# Antibody Fv variants against a bacterial SCP orthologue domain

The target is a bacterial protein containing an SCP orthologue domain, and the sequence shown may be one domain of it. The site spans several strands, a proline-bearing loop and nearby charged side chains.

Target sequence: MPARLKVLTAAELESADTKARVKHYLAVLETRAPGKSVEVRVPPFAAVQAIPGVRHTRGTPPAVVETDAETWLAVATGRTTWAEAVDSGKVAASGERTDLTPYLPLTEGTAP

Starting Fv: VH: QITLKESGPTLVKPTQTLTLTCTFSGFSGGGKVRDGSWIRQPPGKALEWLASIIHNNQVFYNPSLKSRLTVTKDTSKNQVVLTMTNMDPVDTATYYCARADSLSFAYWGQGTLVTVSS VL: DIQMTQSPSSLSTSVGDRVTITCRASQDIEENLAWYQQKPGKAPKLLIYDADRLQSGVASRFSGSGSGTDFTFTISSLQPEDVATYFCQQTDDLPWTFGQGTKLEIK

Computed backbone of the complex, before any changes:
Amino acid sequence: MPARLKVLTAAELESADTKARVKHYLAVLETRAPGKSVEVRVPPFAAVQAIPGVRHTRGTPPAVVETDAETWLAVATGRTTWAEAVDSGKVAASGERTDLTPYLPLTEGTAP
Amino acid sequence: QITLKESGPTLVKPTQTLTLTCTFSGFSGGGKVRDGSWIRQPPGKALEWLASIIHNNQVFYNPSLKSRLTVTKDTSKNQVVLTMTNMDPVDTATYYCARADSLSFAYWGQGTLVTVSS
Amino acid sequence: DIQMTQSPSSLSTSVGDRVTITCRASQDIEENLAWYQQKPGKAPKLLIYDADRLQSGVASRFSGSGSGTDFTFTISSLQPEDVATYFCQQTDDLPWTFGQGTKLEIK
């Protein structure tokens, strides 16, 4: 299933601003874990629905992950673990399947 | 079930400071406010986004109004507070608090009309 | 700032008719567009997000399409309760900006 957001090339990513980098890693997550069970929000820049799971007919999924751009980029690139980000309160997570550890980091060639 | 309600003065004189409070309620399980936004609508005109505050208290302001706006959050009271300085008759508008899902505003308060007049 | 331009500014049509409203962004905003309905004296109600995704609890006669700069909102069969003003909003870049609205009336 193609991601709604576009994955940047390495060259594009190298010169990307914060907004483009946030969107890039959300696109990678959406591609690796297609689904609608978790909404991952990085205000003010972007949000995606991702992660396989219970299908819902509501517009807002029951599970939400929210974080700021700096924290999202840190977990997406592996500078910070998911557990550290959640324990420090920099990631706000509620609902099922919000532990994103299995999908991180989102850098090229790092998925187990 | 989450509801939002704006409170504050409905009449303000030019040059005065407006303070509006948005109170969130209806959180299941004792939930606390995480984020909120302020949007205004002059009579008969388009909506204008003013500011948003997120879970870690970082605030994003509309650049055209940034010098006049302050937004704070009190999670113990489930409130988001807007302060706008140096009010002018052109600031007459209905002021809404709102909450975004996926950067779109899915939850809105009823709005409060603030008139700026001598 | 990203300017959102709606057309038409007002529209009068009959119950059962197909209604089409357009919104154009001053730059490429991908699919980052929402549509709202607003009735007099009420807060806006979100109908469509991400250009084409229907908000929970919204009737299936409402739909959206488009990407880039040109977007379309459609009511497949107008109902009496759909009399309202409709706005688009870009969600691509700060400051988030809204269209000026299309007032929809029934003949």
């Amino acid at each position: 299933m193609p991601a709604r957001l576009k994955v940047l090339t390495a060259a594009e990513l190298e010169s990307a601003d914060t907004k483009a980098r946030v969107k890039h890693y959300l696109a990678v997550l959406e591609t690796r874990a297609p689904g609608k069970s978790v909404e991952v929000r990085v205000p003010p820049f972007a949000a995606v629905q991702a992660i396989p799971g219970v299908r819902h007919t509501r517009g807002t999924p029951p599970a939400v992950v929210e974080t700021d751009a700096e924290t999202w980029l840190a977990v997406a690139t592996g500078r910070t673990t998911w557990a550290e980000a959640v324990d420090s309160g920099k990631v706000a997570a509620s609902g099922e399947r919000t532990d994103l550890t299995p999908y991180l980091p989102l850098t090229e060639g790092t998925a187990p | 079930q989450i509801t939002l309600k704006e409170s504050g003065p409905t009449l303000v004189k030019p040059t005065q400071t407006l303070t509006l409070t948005c109170t969130f309620s209806g959180f299941s399980g004792g939930g606390k406010v995480r984020d909120g936004s302020w949007i205004r609508q002059p009579p008969g005109k388009a909506l204008e986004w003013l500011a948003s505050i997120i879970h870690n208290n970082q605030v994003f302001y509309n650049p055209s109004l940034k010098s006049r706006l302050t937004v704070t959050k009190d999670t113990s009271k489930n409130q988001v507070v807007l302060t706008m300085t140096n009010m002018d008759p052109v600031d007459t508008a209905t002021y809404y608090c709102a909450r975004a899902d996926s950067l779109s505003f899915a939850y809105w308060g009823q709005g409060t009309l603030v008139t700026v007049s001598s | 700032d990203i300017q959102m331009t709606q057309s038409p500014s007002s529209l009068s049509t009959s119950v059962g008719d197909r209604v089409t409203i357009t919104c154009r962004a001053s730059q490429d905003i991908e699919e980052n567009l929402a549509w709202y309905q607003q009735k007099p004296g009420k807060a806006p109600k979100l109908l469509i997000y991400d250009a084409d995704r229907l908000q929970s609890g919204v009737a299936s006669r409402f739909s959206g399409s488009g990407s880039g700069t040109d977007f379309t909102f459609t009511i497949s069969s107008l109902q009496p309760e759909d009399v309202a003003t409709y706005f688009c909003q870009q969600t691509d870049d700060l400051p988030w900006t809204f269209g000026q609205g299309t007032k929809l009336e029934i003949k």

All structures and binding outcomes here are computer predictions, not measurements. Numbering is sequential along each chain; binder residues are marked VH or VL, and unmarked residues belong to the target. Each variant is built on and compared with the reference, the best design so far, initially the starting Fv.

## Variant 1: N to Y at VH 56, D to E at VL 93

VH N56 in CDR-H2 hydrogen-bonds to D68, and VL D93 in CDR-L3 forms a salt bridge with K19. With both mutated, computed binding goes down. No reliable pose emerges, so neither the bulkier ring nor the longer acid can be singled out.

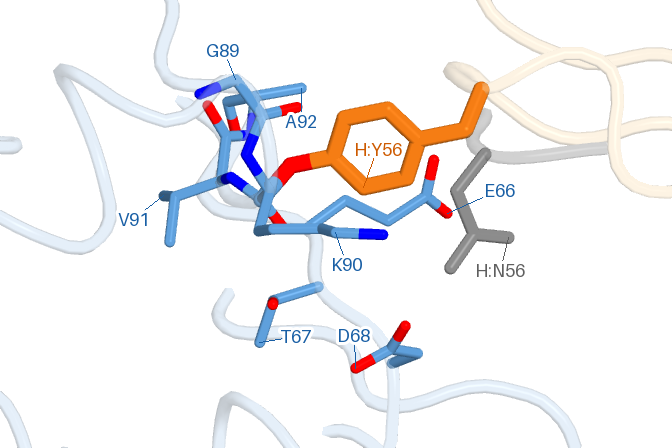
N to Y at VH position 56 near D68 and K90, with the old side chain gray, the new one orange and target residues blue. Dashes in these pictures mark polar contacts in a single prediction; the discussion ignores those that don't recur across predictions.

## Variant 2: S to K at VH 102, L to Y at VH 103

In CDR-H3, VH S102 hydrogen-bonds to E39, while VH L103 rests against P43 and A46. The pair of mutations is expected to hurt. The new contacts are uncertain, but tyrosine may be too large for the nonpolar patch that leucine occupies.

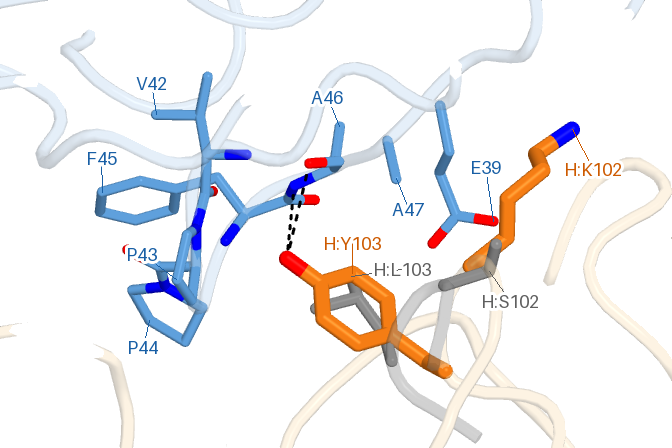
S to K at VH position 102 and L to Y at VH position 103, near E39, P43 and A46.

## Variant 3: S to D at VH 102, D to N at VL 93

These mutations replace the serine bonded to E39 and an aspartate paired with K19. They are predicted to destabilize the complex. Although the pose is unresolved, placing an acid beside E39 and removing one beside K19 could both be costly.

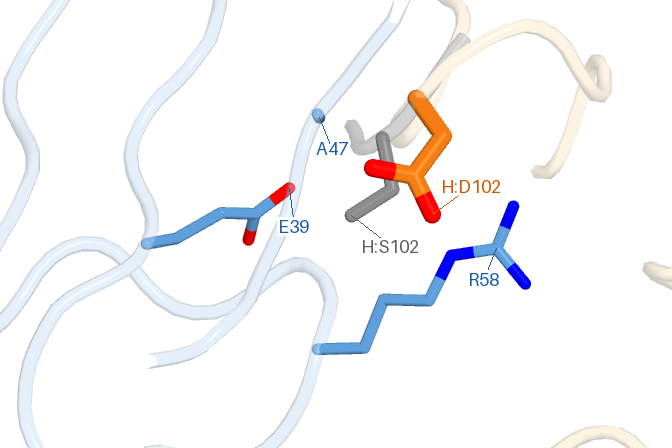
S to D at VH position 102, near E39, A47 and R58.

## Variant 4: F to I at VH 60, S to N at VH 102

VH F60 in CDR-H2 lies against P43 and P44, and VH S102 bonds to E39. Computed binding drops, with no dependable geometry. Aromatic rings stack well on prolines, which isoleucine may fail to reproduce.

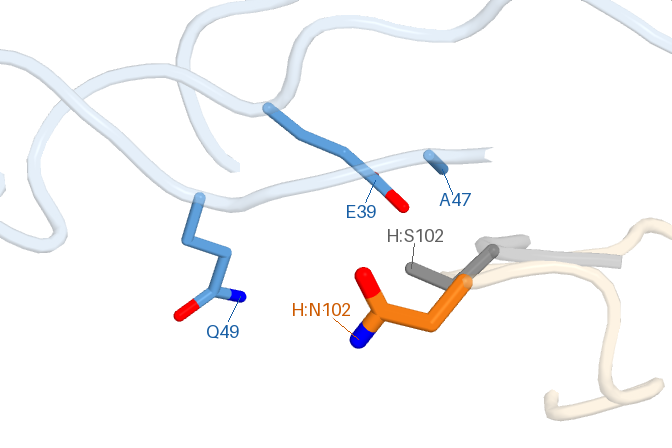
S to N at VH position 102, near E39, A47 and Q49.

## Variant 5: F to R at VH 60, D to R at VL 50

Arginine replaces both the ring on the proline pair and VL D50, a CDR-L2 residue that grazes R4. This is expected to hurt badly. The Fv cannot be placed reliably; lost ring packing and repulsion from R4 are plausible causes.

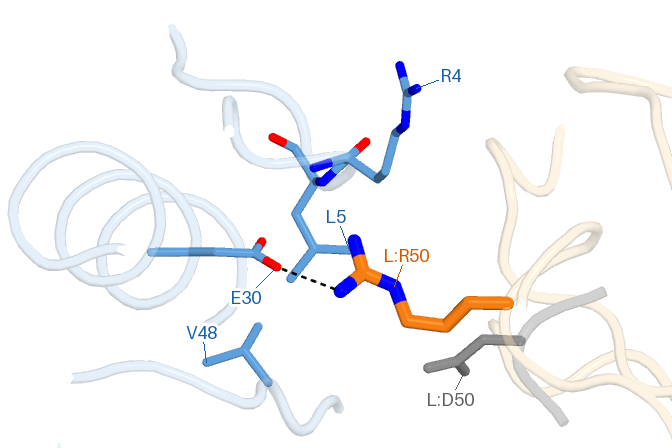
D to R at VL position 50, near R4, L5 and V48.

## Variant 6: F to M at VH 60, Y to G at VL 49

VH F60 covers the prolines, and framework residue VL Y49 hydrogen-bonds to the backbone of G59. Computed binding falls. The arrangement is uncertain, but exchanging two rigid rings for a flexible chain and a glycine probably removes useful surface.

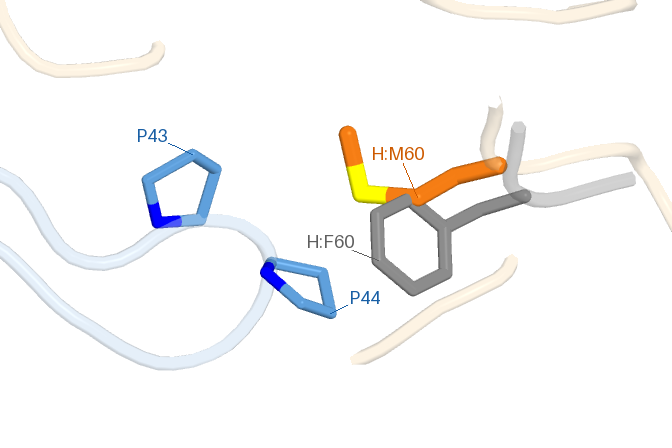
F to M at VH position 60, beside P43 and P44.

## Variant 7: I to V at VH 54, F to H at VH 60

Both CDR-H2 residues touch P43, and VH F60 also reaches P44. The modelled complex is destabilized and has no clear pose. Shorter valine and more polar histidine may cover the proline loop less well.

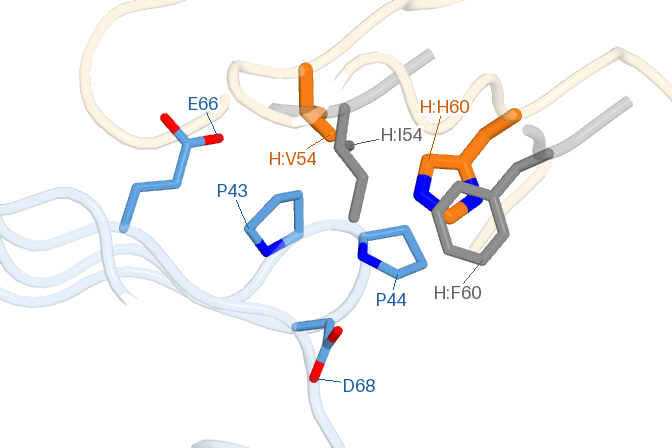
I to V at VH position 54 and F to H at VH position 60, near P43, P44 and E66.

## Variant 8: D to Q at VH 35, D to T at VL 92

VH D35 in CDR-H1 sits near the like-charged E66, whereas VL D92 forms salt bridges with K19 and K23. Neutralizing both lowers computed binding. No trustworthy structure results, but losing the lysine pairings may outweigh any relief near E66.

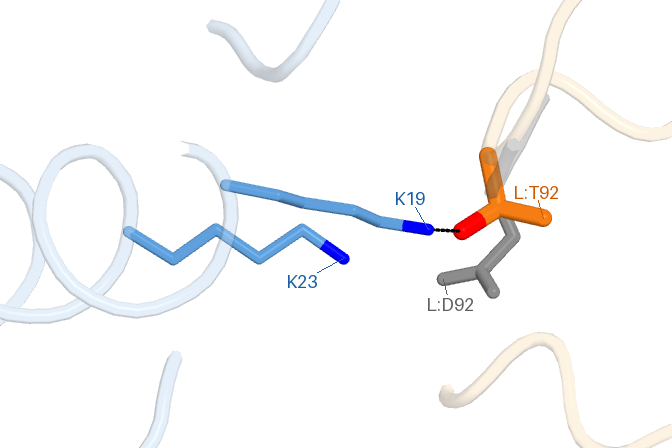
D to T at VL position 92, beside K19 and K23.

## Variant 9: D to H at VH 35

Here only the aspartate facing E66 changes. Computed binding goes up, and this variant becomes the reference. VH H35 lies against E66 and hydrogen-bonds to it, while VH H55 trades a hydrogen bond with E66 for one with D68. Turning a repulsion into a polar contact likely explains the gain.

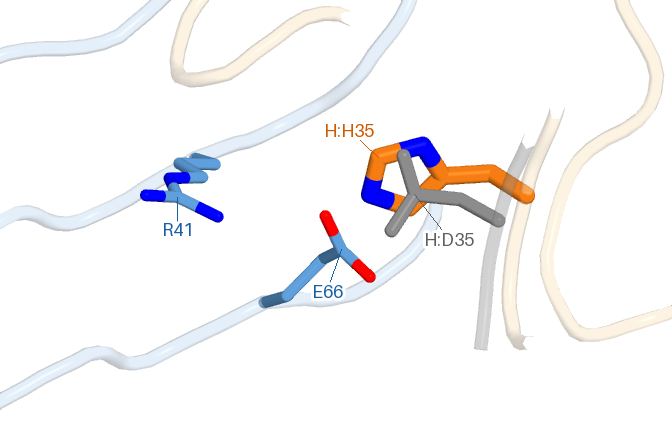
D to H at VH position 35, near R41 and E66.

## Variant 10: F to Y at VH 60, L to I at VH 103

In this reference, VH F60 touches P44, and VH L103 touches P44 and A46. The mutations are predicted to destabilize the complex severely, leaving its geometry undefined. An added hydroxyl and a shifted branch are small changes, suggesting a close fit at one or both positions.

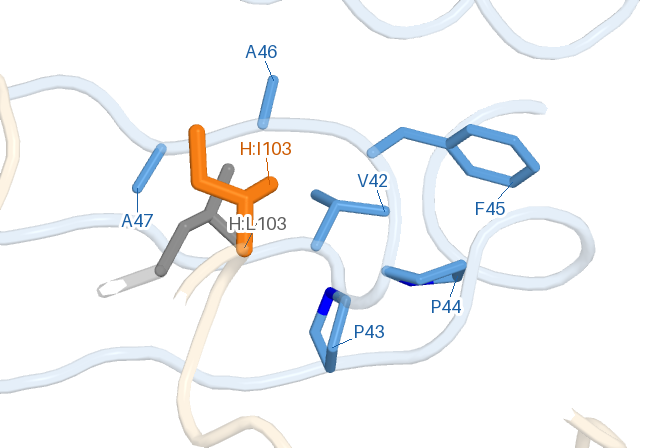
L to I at VH position 103, near P43, P44 and A46.

## Variant 11: H to D at VH 35, S to M at VH 102

VH H35 hydrogen-bonds to E66, as VH S102 does to E39. Together the mutations are expected to help, and both enter the reference.

The pose shifts. VH M102 bonds to E39 through its backbone and extends across E39, A47, V48 and Q49. The restored VH D35 is again near E66 but now pairs with R41, and VH R34 settles against V64 and E66. Because aspartate fared worse than histidine in variant 9's comparison, methionine's coverage of the strands is the likelier source of the gain, though the two may cooperate.

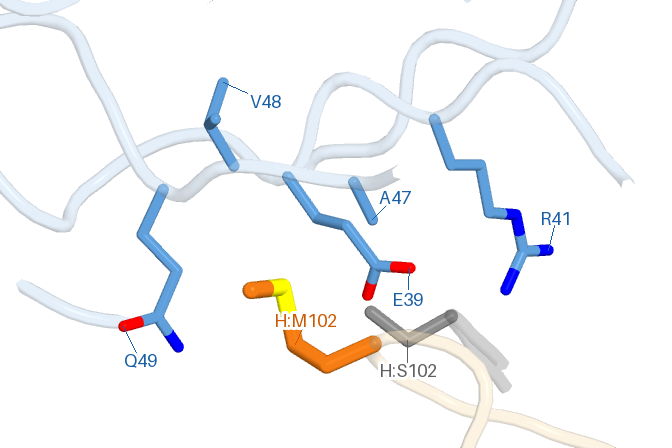
S to M at VH position 102, near E39, A47, V48 and Q49.

## Variant 12: G to P at VH 29, D to K at VH 101

VH G29 in CDR-H1 has no persistent target contact, while VH D101 in CDR-H3 pairs with R41 but lies near the acidic E39. Computed binding rises, and both mutations are kept. VH K101 only brushes E39, R41 and Q49, and VH P29 makes no steady contact. Relief of repulsion from E39 or a stiffer CDR-H1 could be responsible.

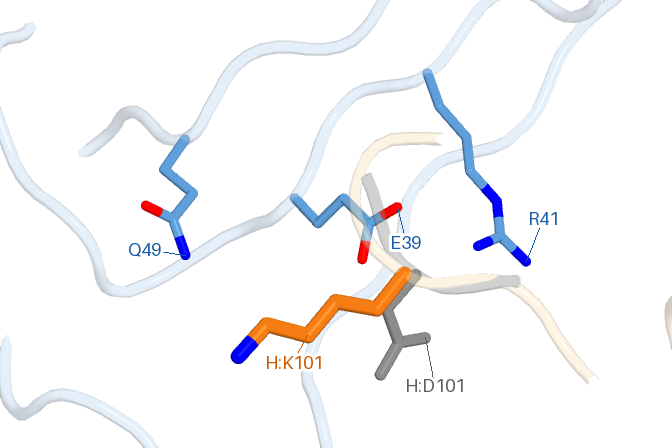
D to K at VH position 101, near E39, R41 and Q49.

## Variant 13: M to V at VH 102

VH M102 spans E39, A47, V48 and Q49. With valine, computed binding falls steeply. The backbone bond to E39 survives, but contact with V48 disappears, as do hydrogen bonds from VH N56 to D68 and VH A100 to R41. Valine appears too short to cover this surface.

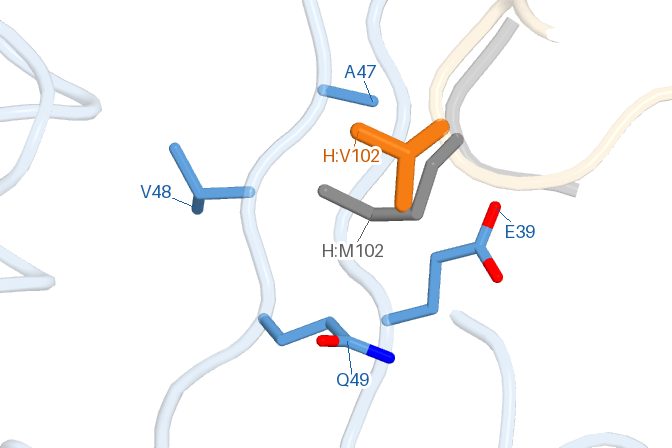
M to V at VH position 102, near E39, A47, V48 and Q49.

## Variant 14: M to I at VH 102

The same methionine, lying across E39 and A47 through Q49, becomes isoleucine. This is expected to hurt. VH I102 reaches V48 but not Q49 and adds a backbone bond to R41, while VH D35 and VH A100 lose their links to that arginine. An unbranched chain seems to fit better than a branched one of similar size.

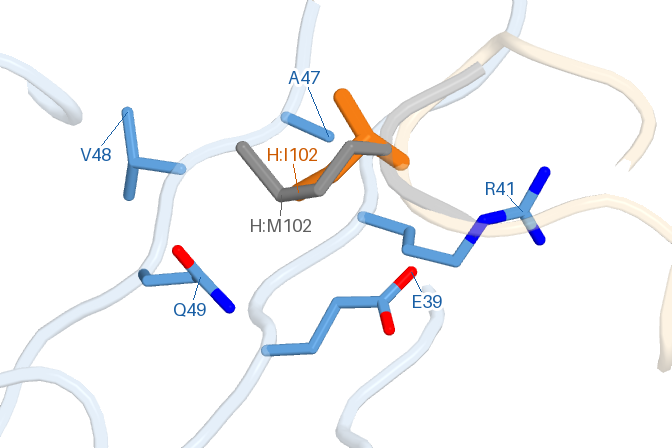
M to I at VH position 102, near E39, R41, V48 and Q49.

## Variant 15: M to N at VH 102, D to Q at VL 92

VH M102 covers the strand surface, and VL D92 holds K19 through a salt bridge and a backbone hydrogen bond. A large destabilization is predicted, without a credible pose. The two amides probably sacrifice both nonpolar packing and charge pairing.

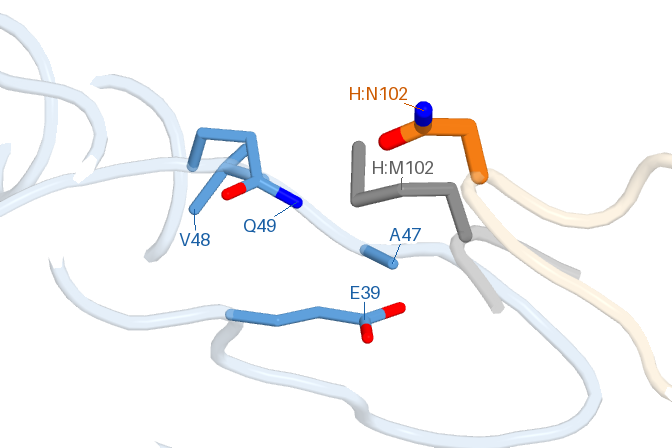
M to N at VH position 102, near E39, A47, V48 and Q49.

## Variant 16: K to D at VH 101, E to S at VL 31

VH K101 lightly contacts E39, R41 and Q49, and VL E31 in CDR-L1 leans on R4. Computed binding goes down. VH D101 again puts an acid near E39, and VL S31 scarcely reaches R4. Either change may outweigh the contacts gained elsewhere, including a salt bridge from VL D93 to K19.

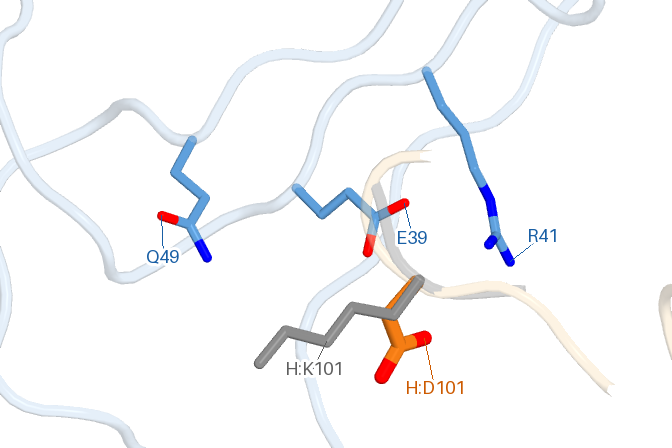
K to D at VH position 101, near E39, R41 and Q49.

## Variant 17: I to K at VH 54, Y to S at VL 49

VH I54 sits against P43 and E66, while VL Y49 now rests on Q49 and hydrogen-bonds to it. The mutations are expected to hurt greatly, and the new contacts cannot be assigned. Lysine may be poorly tolerated beside the proline, and serine is probably too short to reach Q49.

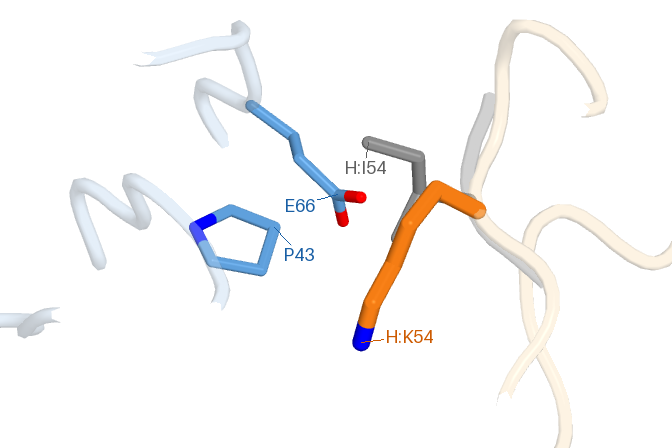
I to K at VH position 54, near P43 and E66.

## Variant 18: A to G at VH 106, D to Y at VL 50

VH A106 in CDR-H3 has no lasting target contact, and VL D50 makes a backbone hydrogen bond to R4. The pair is predicted to stabilize the complex and is retained.

VL Y50 keeps that bond and also lies against R4, a favorable arrangement for an aromatic ring and an arginine. VH G106 makes no steady contact, but VH K101 gains a salt bridge with E39 and VH L103 gains packing against P43 and A47, while VH A100 loses its bond to R41. The tyrosine, an adjustment of CDR-H3, or both may account for the gain.

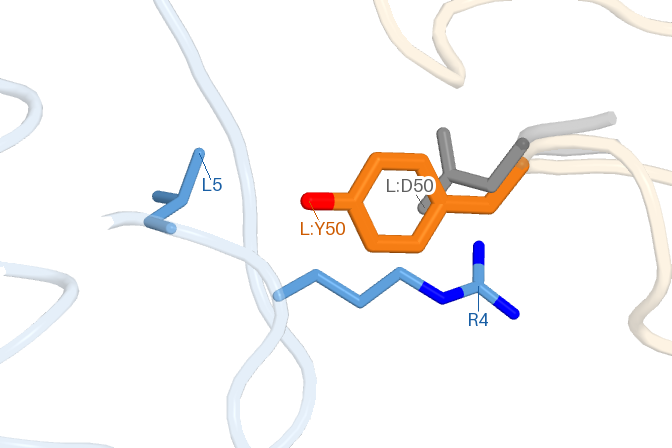
D to Y at VL position 50, beside R4 and L5.

## The final design and the target's preferences

Variant 18 is the best overall, with computed binding far above that of the starting Fv. It differs from the start by VH P29, VH K101, VH M102, VH G106 and VL Y50.

Final Fv: VH: QITLKESGPTLVKPTQTLTLTCTFSGFSPGGKVRDGSWIRQPPGKALEWLASIIHNNQVFYNPSLKSRLTVTKDTSKNQVVLTMTNMDPVDTATYYCARAKMLSFGYWGQGTLVTVSS VL: DIQMTQSPSSLSTSVGDRVTITCRASQDIEENLAWYQQKPGKAPKLLIYYADRLQSGVASRFSGSGSGTDFTFTISSLQPEDVATYFCQQTDDLPWTFGQGTKLEIK

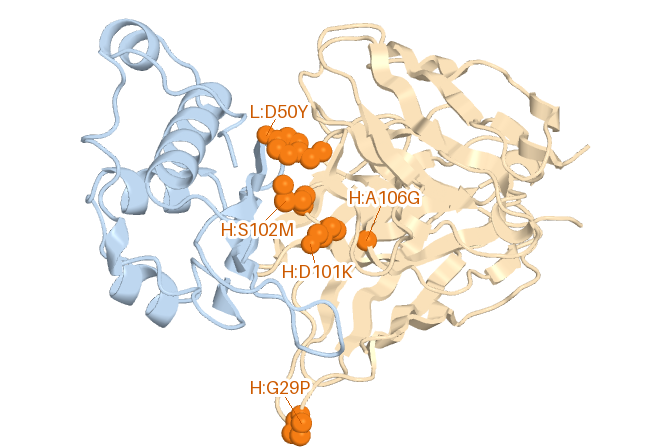
The final complex, with the target pale blue, the binder pale orange and side chains that differ from the start as orange spheres.

The predictions favor a long, unbranched, nonpolar side chain at VH 102, covering E39 and A47 through Q49. Around P43 and P44, they favor keeping the hydrophobic VH I54, VH F60 and VH L103, which are joined there by the unvaried VL L94 and VL W96. VH H55 and VH N56 supply hydrogen bonds to E66 and D68.

Elsewhere, the favored pattern is lysine at VH 101 facing E39, acids at VL 92 and VL 30 facing K19 and K23, and tyrosines at VL 49 and VL 50 against Q49 and R4. VH 35 appears to depend on the pose: histidine suits E66 in the starting background, while aspartate finds R41 when VH M102 is present.

The predictions disfavor replacing VH M102 with a shorter or branched residue, which is the best-isolated preference. On the weaker evidence of paired mutations, they also disfavor altering VH F60 or VH L103, adding charge beside the prolines, shrinking VL Y49 and neutralizing VL D92.